Notes on a nanobody against beta-hydroxyacyl-ACP dehydratase

The starting design was a 117-residue nanobody (VHH), modelled with its three CDR loops against a patch of helices and loops on a beta-hydroxyacyl-ACP dehydratase from Planctomycetota.

Target sequence: MNDSENDRWSLHRQASTGALQLDATDLEELLPIQRDRLLIDRVLALRPGMHAIAEKAVSAGPREQQFRGREEFTFPSTHAFSAMEQLSLVIMISELPLGQTIDVPALVSIASMNVSAELVEPGLLHLNVRSTGIVDIQEVEGEVLGFEGTVSVNGEDFVTATWHMKKGKP

Starting design: QVQLQESGGGLVQPGGSLRLSCAASGSFVRLFPLGWYRQAPGKQRELVAAITRGGTTDYADSVKGRFTISRDNAKNTVYLQMNSLKPEDTAVYYCTAYNQLKDKLYWGQGTQVTVSS

Backbone model:
Amino acid sequence: MNDSENDRWSLHRQASTGALQLDATDLEELLPIQRDRLLIDRVLALRPGMHAIAEKAVSAGPREQQFRGREEFTFPSTHAFSAMEQLSLVIMISELPLGQTIDVPALVSIASMNVSAELVEPGLLHLNVRSTGIVDIQEVEGEVLGFEGTVSVNGEDFVTATWHMKKGKP
Amino acid sequence: QVQLQESGGGLVQPGGSLRLSCAASGSFVRLFPLGWYRQAPGKQRELVAAITRGGTTDYADSVKGRFTISRDNAKNTVYLQMNSLKPEDTAVYYCTAYNQLKDKLYWGQGTQVTVSS
């Protein structure tokens, strides 16, 4: 029981031994998000309803490198957050109840967001997102879940955030 | 690519039992509710039983108490234990997985169950 709560290492070991992984094709089939809007290349490990680790390769921007000044490569922190939001969708839909179709879970609020740096060169983003449990928020119909997550590059946190997601209605 | 492969069908006498198995392949299929549908000759496909990843089950009234659905998440396999079989249970049984967000059912090839003396 206690060993399963050393989550980060447990998820990483599961990925190494063939634990639940999803590639971009799987994510496109799983999520109601078109390929060109999908901000996650693959999920390395998924603990349904609880935790996920994922990657996103970020290459040089299309044409901004041609311009002088601020047209160099950048990857906005808002896109990094959006990638974490998409990963929270994966975590949520892995524990759907039986029944009818369900509306897509939606962002309710961002409780906190800290941006440590601007991403200014291509790299491999690492996403680490977990559920923090049910949250009671007034005026929101249905069950709300809290999440926390980080996006890092080369072992350095780039964005950290906490946010709330509303479960889809049946 | 999702693949659902059923096994365990066959011919059995009334009152007998069969156990159907379905091996699911594809990483994301482990996330979906899995289930069994059946189609008797000249009838529409109907839901027999369904089970979530967490073990919550649902059954058609016509099989409740006689059939038991179970799931082995480690093997990504779903089972249907069918007891006290009746001629009315004769059908092709299909393993299914259901993506509730897209309203999309994935189907196996089906396995024939025939209950006859």

Every structure and binding outcome here was computed, and none was measured. Numbering runs sequentially along each chain rather than by an antibody scheme.

In CDR1, Phe28 lay against target Asp26 and Glu29, Leu31 sat among target Leu20, Leu30, Leu46 and Ser94, and Phe32 touched target Leu30. Binder Pro33 and CDR2 Thr52 met target Leu98. In CDR3, Asn99 and Lys102 hydrogen-bonded to the target backbone around Glu29, while Leu101 rested on target Pro32, Ile93 and Ile102. Binder Lys104 and Tyr106 both engaged target Glu29. Each round was built on the best design so far, called the baseline.

1. There was reason to expect that swapping binder Leu101 to Phe made binding weaker. Leucine had fitted against target Pro32, Ile93 and Ile102, whereas the variant could not be placed with confidence. Phenylalanine is also hydrophobic, so the likely difficulty was its larger, rigid ring. The swap was dropped.

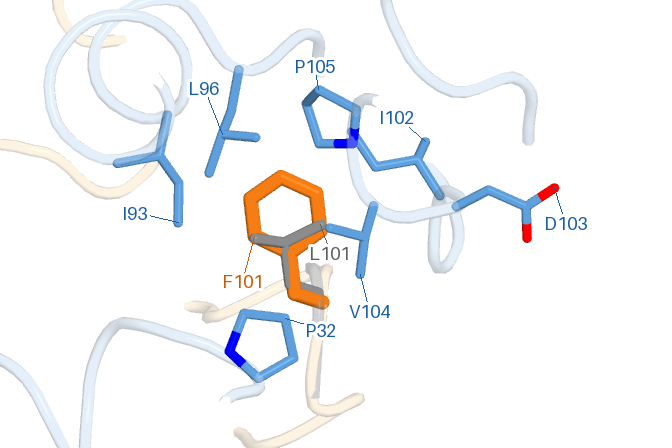
Leu101 to Phe near target Pro32, Ile93 and Ile102, with the old side chain gray, the new one orange and target residues blue. Dashes in these pictures mark polar contacts in a single prediction; the description keeps to bonds found in a majority of the models.

2. With binder Leu101 to Arg installed, the design was predicted to be a far inferior binder. No reliable pose emerged. The swap put a long, charged side chain where leucine had touched only nonpolar residues, and burying that charge would probably be costly. Leu101 stayed.

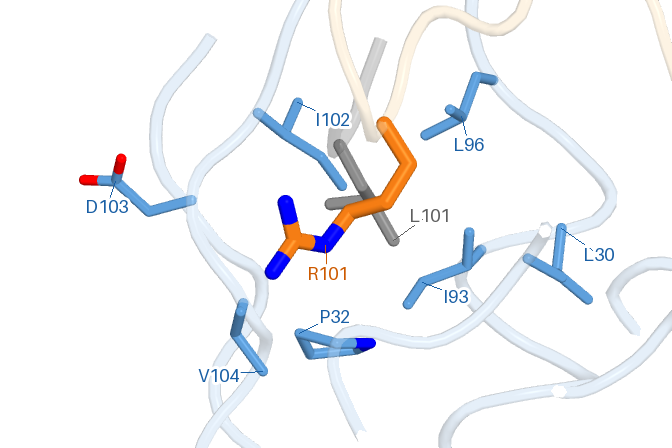
Leu101 to Arg near target Pro32, Ile93, Leu96 and Ile102.

3. For binder Thr52 to Tyr, Asn99 to Trp and Lys102 to Leu, predicted affinity was flagged sharply down. Thr52 had touched target Leu98, and the other two had hydrogen-bonded to the target backbone between Glu28 and Leu31. Losing those bonds could explain why the variant had no dependable pose, though no single swap was isolated. None was kept.

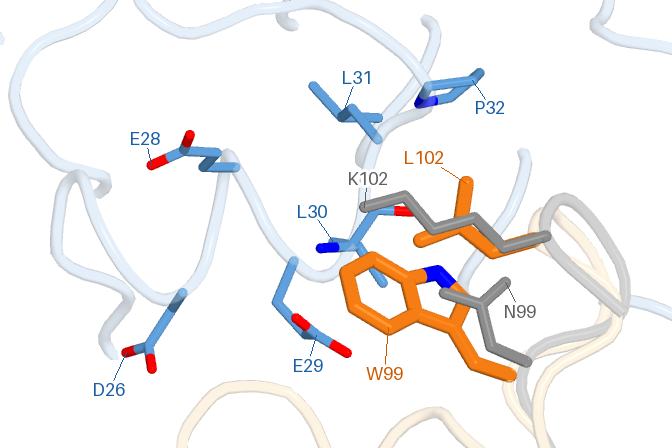
Lys102 to Leu and Asn99 to Trp, laid onto the earlier pose beside target Glu28, Glu29, Leu30 and Leu31.

4. When binder Tyr106 to Phe was applied, binding was predicted to persist about unchanged. The hydrogen bond to target Glu29 went with the hydroxyl, but the ring still lay against that residue. The bond apparently added little, perhaps because water could replace it. The baseline kept Tyr106.

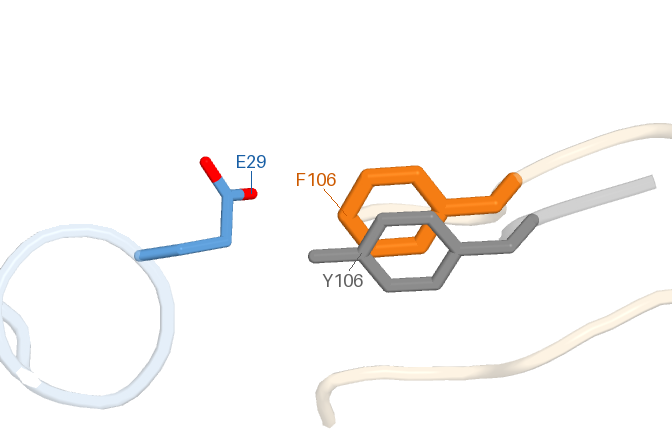
Tyr106 to Phe beside target Glu29.

5. Benchmarked against the baseline, the variant with binder Phe32 to Met, Leu101 to Ala and Tyr106 to Glu ranked far lower for predicted binding. Its placement was uncertain. Methionine replaced a ring that had touched target Leu30, alanine probably left a gap beside target Pro32 and Ile93, and glutamate may have repelled target Glu29. Their shares could not be separated, and all were dropped.

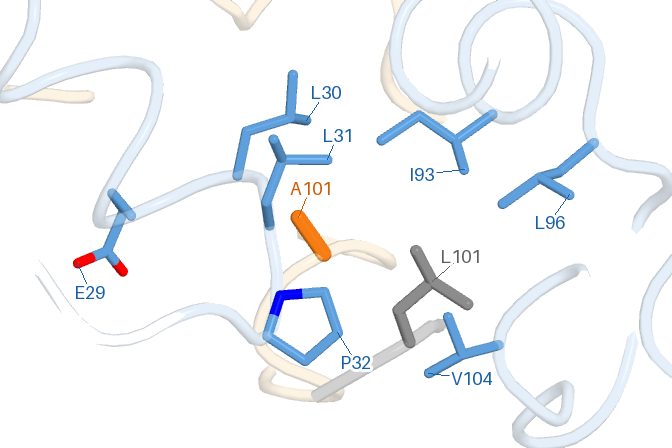
Leu101 to Ala, laid onto the earlier pose near target Pro32, Ile93 and Leu96.

6. With binder Phe28 to Arg, Asn99 to His and Leu101 to Met in place, predicted binding fell steeply. Arginine might have suited target Asp26 and Glu29, the acidic neighbours of Phe28, but there was no trustworthy pose to show it. The backbone bonds of binder Asn99 and the fit of Leu101 were put at risk at the same time. The baseline stood.

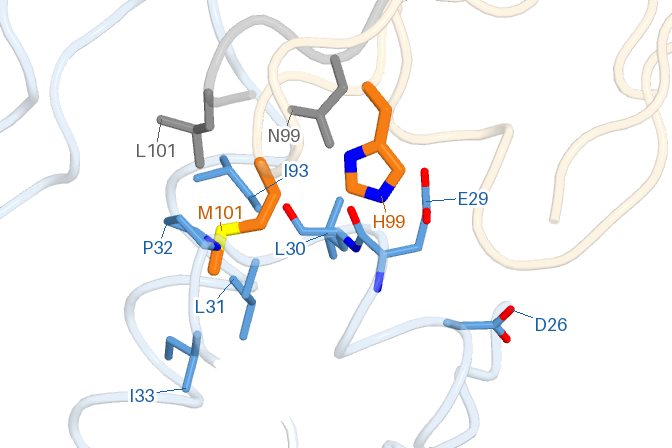
Leu101 to Met and Asn99 to His, laid onto the earlier pose near target Glu29, Leu30, Pro32 and Ile93.

7. There was reason to expect that binder Leu31 to Arg, Tyr98 to Lys and Tyr106 to Phe together made binding much weaker. The model found no convincing placement. Since Tyr106 to Phe had been neutral alone, suspicion fell on the other two. Tyr98 had only grazed the target, while arginine would have brought a charge among target Leu20, Leu30 and Leu46, a plausible but unisolated cause. All were discarded.

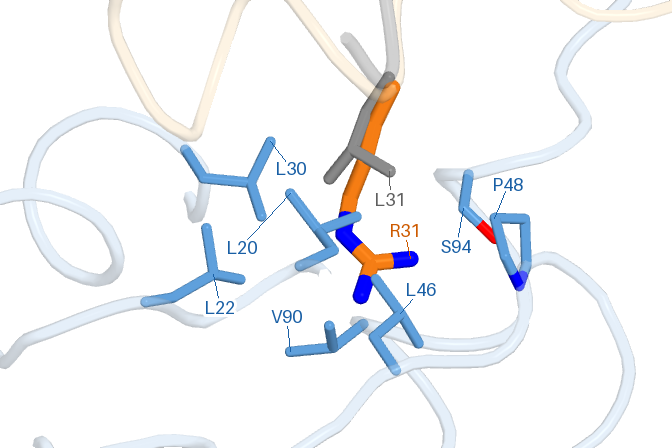
Leu31 to Arg, laid onto the earlier pose among target Leu20, Leu30, Leu46 and Ser94.

8. With binder Tyr98 to Leu installed, the design was predicted to be a far superior binder. Tyrosine had brushed target Gly99, Gln100 and Thr101, and leucine made no consistent target contact, so its own contacts did not explain the gain. Elsewhere, binder Leu31 traded target Ser94 for Pro48, binder Phe32 gained target Ile93, and binder Leu101 traded target Ile102 for Leu96. Binder Gln100 lost a hydrogen bond to the target backbone. The smaller side chain may have let the loops settle better onto the hydrophobic surface. This became the baseline.

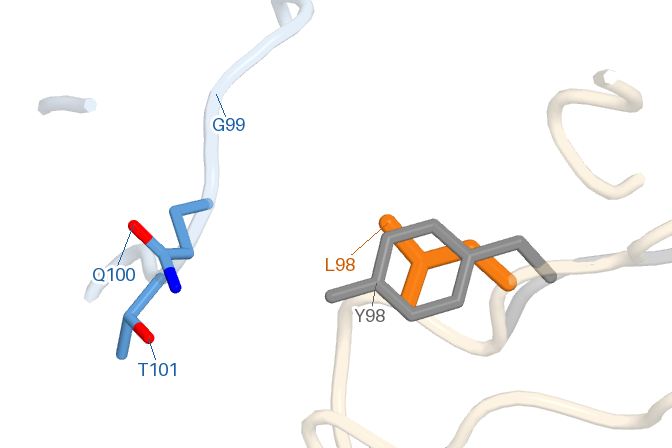
Tyr98 to Leu near target Gly99, Gln100 and Thr101.

9. For binder Phe32 to Tyr, Thr52 to Leu and Leu101 to Trp, the predicted affinity flag pointed far down, and the pose was unresolved. Phe32 had touched target Leu30 and Ile93, and Thr52 target Leu98. Tryptophan may have been too bulky for the space between target Pro32, Ile93, Leu96 and Pro105, in keeping with round 1, though the other swaps could have contributed. Nothing was carried forward.

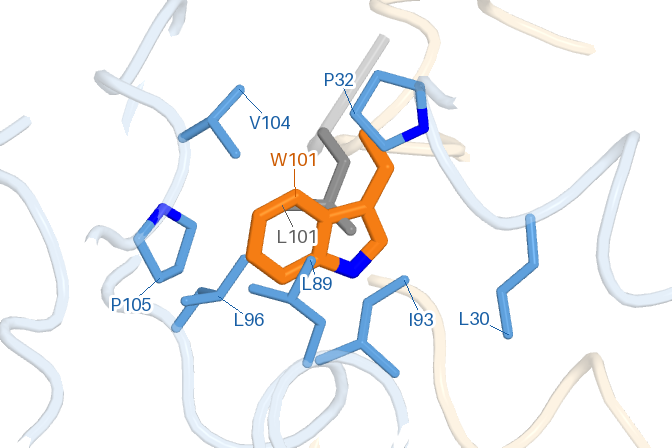
Leu101 to Trp, laid onto the earlier pose among target Pro32, Ile93, Leu96 and Pro105.

10. When binder Thr57 to Met was applied, binding was expected to remain about the same. Both side chains only skimmed target Leu98, which suggested that the position was too peripheral for extra hydrophobic length to help. Thr57 was retained.

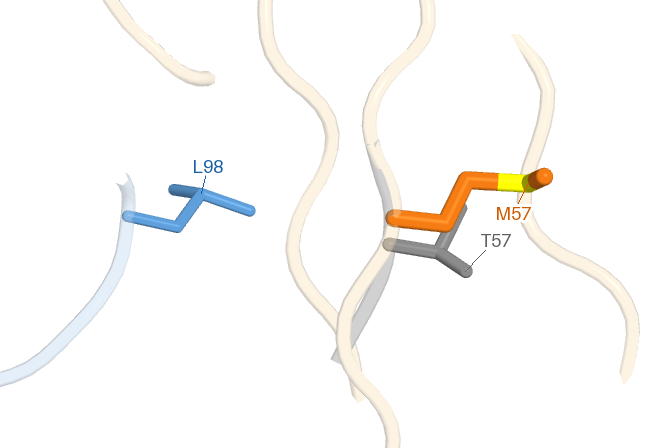
Thr57 to Met near target Leu98.

11. Against the baseline, the binder Asn99 to Leu variant ranked far lower for predicted binding. Asparagine had hydrogen-bonded to the backbone of target Glu29 and Leu30, and without it no reliable pose was found. Leucine is similar in size but has no polar side-chain group, so this lone swap pointed to those bonds as an anchor. Asn99 stayed.

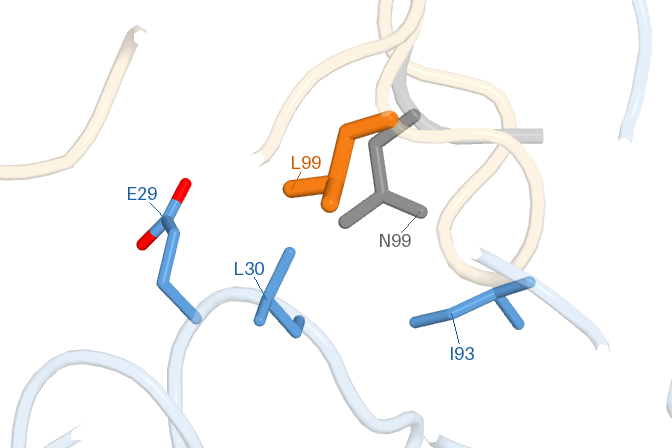
Asn99 to Leu beside target Glu29, Leu30 and Ile93.

12. With binder Phe32 to Leu, Thr56 to Asp and Asp103 to Asn in place, predicted binding rose. Leu32 kept the contact with target Ile93 but not that with target Leu30. Asp56, like threonine, hardly reached target Leu98, and Asn103 gave up a faint contact with target Gln100 and Thr101. These contacts did not explain the improvement, and no one swap could be credited. All three entered the baseline.

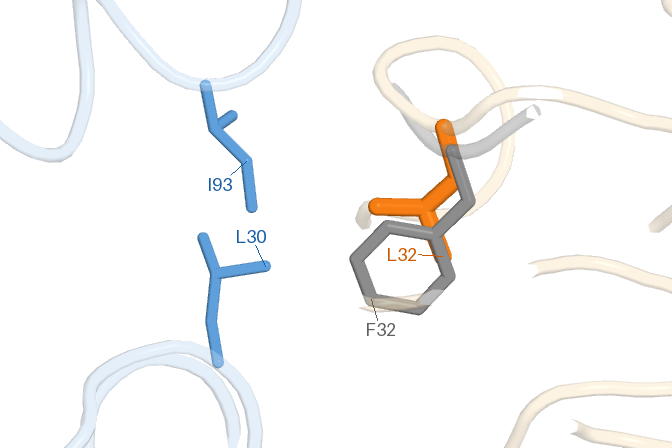
Phe32 to Leu beside target Leu30 and Ile93.

13. There was reason to expect that binder Asp56 to Thr, Leu98 to Thr and Lys102 to Arg left binding about level. Binder positions 56 and 98 still made little or no contact. Arginine kept the hydrogen bond to the backbone of target Glu28, lost that to Glu29, and lay along target Leu30, Leu31 and Pro32. Another long, basic side chain thus seemed acceptable, at least in this combination. The baseline was unchanged.

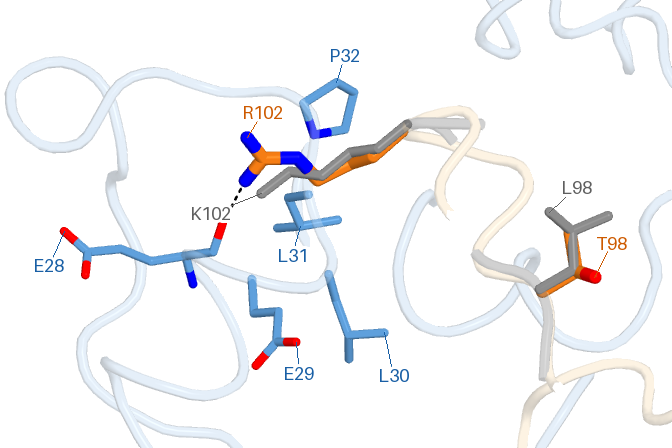
Lys102 to Arg and Leu98 to Thr, shown with target Glu28 through Pro32.

14. With binder Leu32 to Thr installed, the design was predicted to be an inferior binder. Leucine had rested on target Ile93, which the shorter, more polar threonine scarcely reached. Binder Phe28 and Arg53 also lost their respective contacts with target Asp26 and Ser94. New contacts from binder Gln100 and Leu101 apparently did not make up for the looser packing. Leu32 stayed.

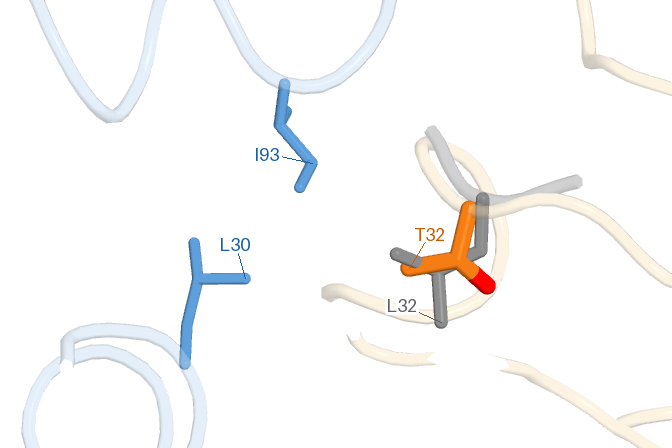
Leu32 to Thr beside target Leu30 and Ile93.

15. For binder Ser27 to Gly, Asn99 to Asp and Tyr106 to Phe, computed affinity was flagged steeply down, with no secure placement. Glycine removed the hydroxyl of a serine that had bonded to target Asp26, while the Tyr106 swap had earlier been tolerated. Aspartate resembles asparagine but cannot donate hydrogen bonds to backbone carbonyls, making it a reasonable, unproven suspect. The set was dropped.

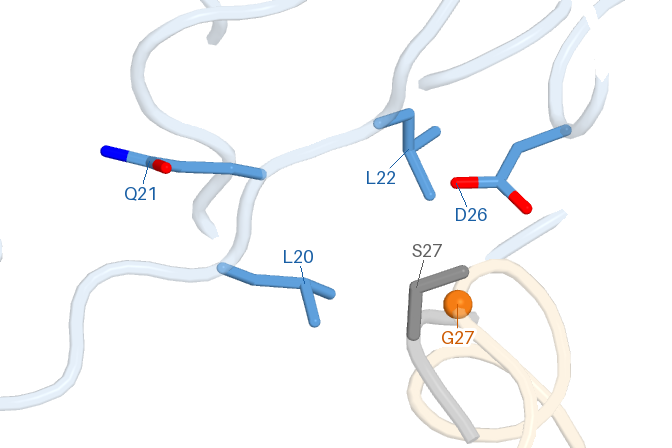
Ser27 to Gly near target Leu20, Gln21, Leu22 and Asp26.

16. When binder Thr52 to Val, Asn99 to Tyr and Leu101 to Ile were applied, binding was predicted to weaken greatly. Valine added target Pro97 to its contact with target Leu98. Tyrosine touched target Leu30 and Leu96 and kept the backbone bond to Leu30, but not to Glu29. Isoleucine held target Ile93 while trading Pro32 and Pro105 for Ile102 and Val104. CDR1 contacts changed too, with binder Ser27 losing target Asp26 and binder Leu31 losing target Leu20 and Pro48. The swaps seemed jointly to shift the fit, and none was kept.

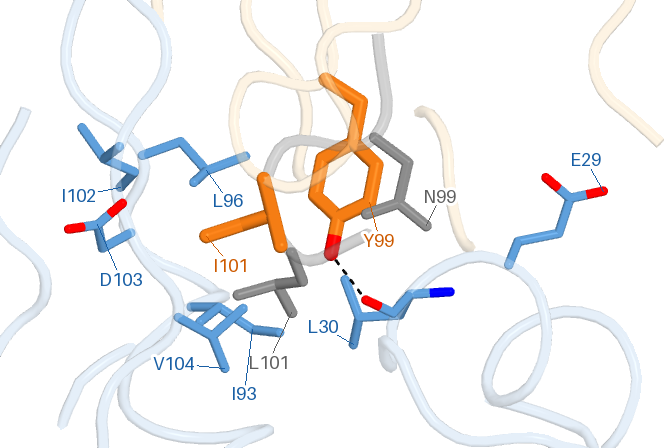
Leu101 to Ile and Asn99 to Tyr near target Glu29, Leu30, Ile93 and Leu96.

17. Compared with the baseline, the variant with binder Leu31 to Ile, Thr57 to Ser and Tyr106 to Arg ranked far lower for predicted binding. Isoleucine kept target Leu46 but exchanged target Leu20, Pro48 and Ile93 for Leu30 and Ser94, and binder Leu32 also lost target Ile93. Ser57 stayed peripheral. Arg106 formed a salt bridge with target Glu29, and CDR3 gained bonds to the target backbone. These polar gains apparently could not offset the disturbed CDR1 packing, though no swap was isolated. The baseline stood.

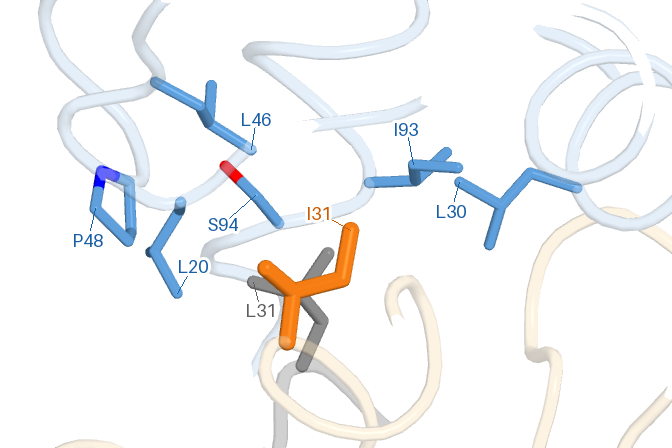
Leu31 to Ile among target Leu20, Leu30, Leu46, Pro48, Ile93 and Ser94.

18. With binder Asp56 to Ser in place, predicted binding stayed about level. Either residue made only glancing contact with target Leu98, which suggested that the negative charge mattered little. Asp56 was retained.

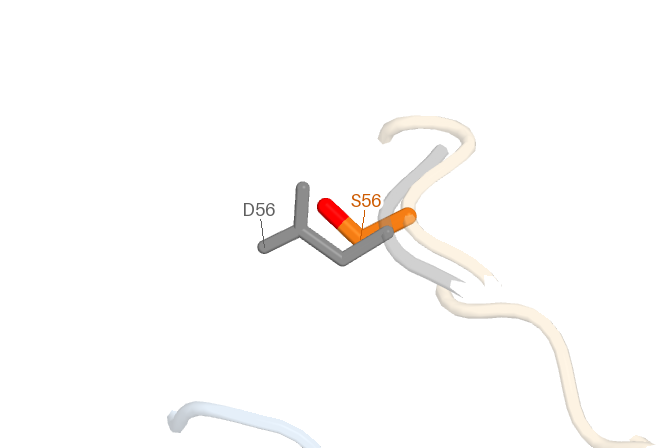
Asp56 to Ser, with no target residue close enough to be drawn.

The best design overall came from round 12 and carried Phe32 to Leu, Thr56 to Asp, Tyr98 to Leu and Asp103 to Asn. It was predicted to bind far better than the start, and its interface was modelled with confidence.

Final design: QVQLQESGGGLVQPGGSLRLSCAASGSFVRLLPLGWYRQAPGKQRELVAAITRGGDTDYADSVKGRFTISRDNAKNTVYLQMNSLKPEDTAVYYCTALNQLKNKLYWGQGTQVTVSS

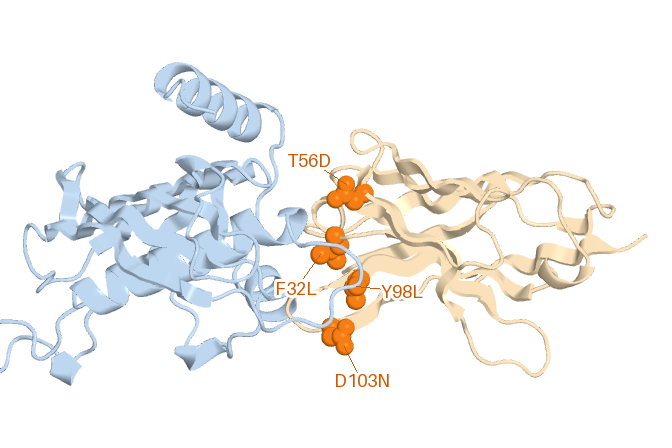
The final complex, with the target pale blue, the binder pale orange and side chains that differ from the start as orange spheres.

Taken together, the predictions favored closely fitted hydrophobic side chains around target Ile93, which binder Leu31, Leu32 and Leu101 all touched. Binder Leu31 also reached target Leu20, Leu46 and Pro48, and Leu101 reached target Pro32 and Pro105. Alongside them, binder Pro33, Ala50 and Thr52 covered target Leu98.

On the polar side, they favored hydrogen-bond donors facing the target backbone from Glu28 to Leu30: asparagine at binder position 99, and lysine or possibly arginine at 102. Target Glu29 was also met by a salt bridge from binder Lys104, which was never varied, and by a ring at binder position 106, where Tyr and Phe served about equally. Binder positions 56 and 57 tolerated the single swaps tried, while position 98 did much better with leucine than tyrosine despite making no steady contact.

The predictions argued against an aromatic ring or a positive charge at binder position 101, a short polar residue at 32, and the loss of the Asn99 amide. Replacing binder Leu31 also looked risky, although that evidence came only from combined swaps.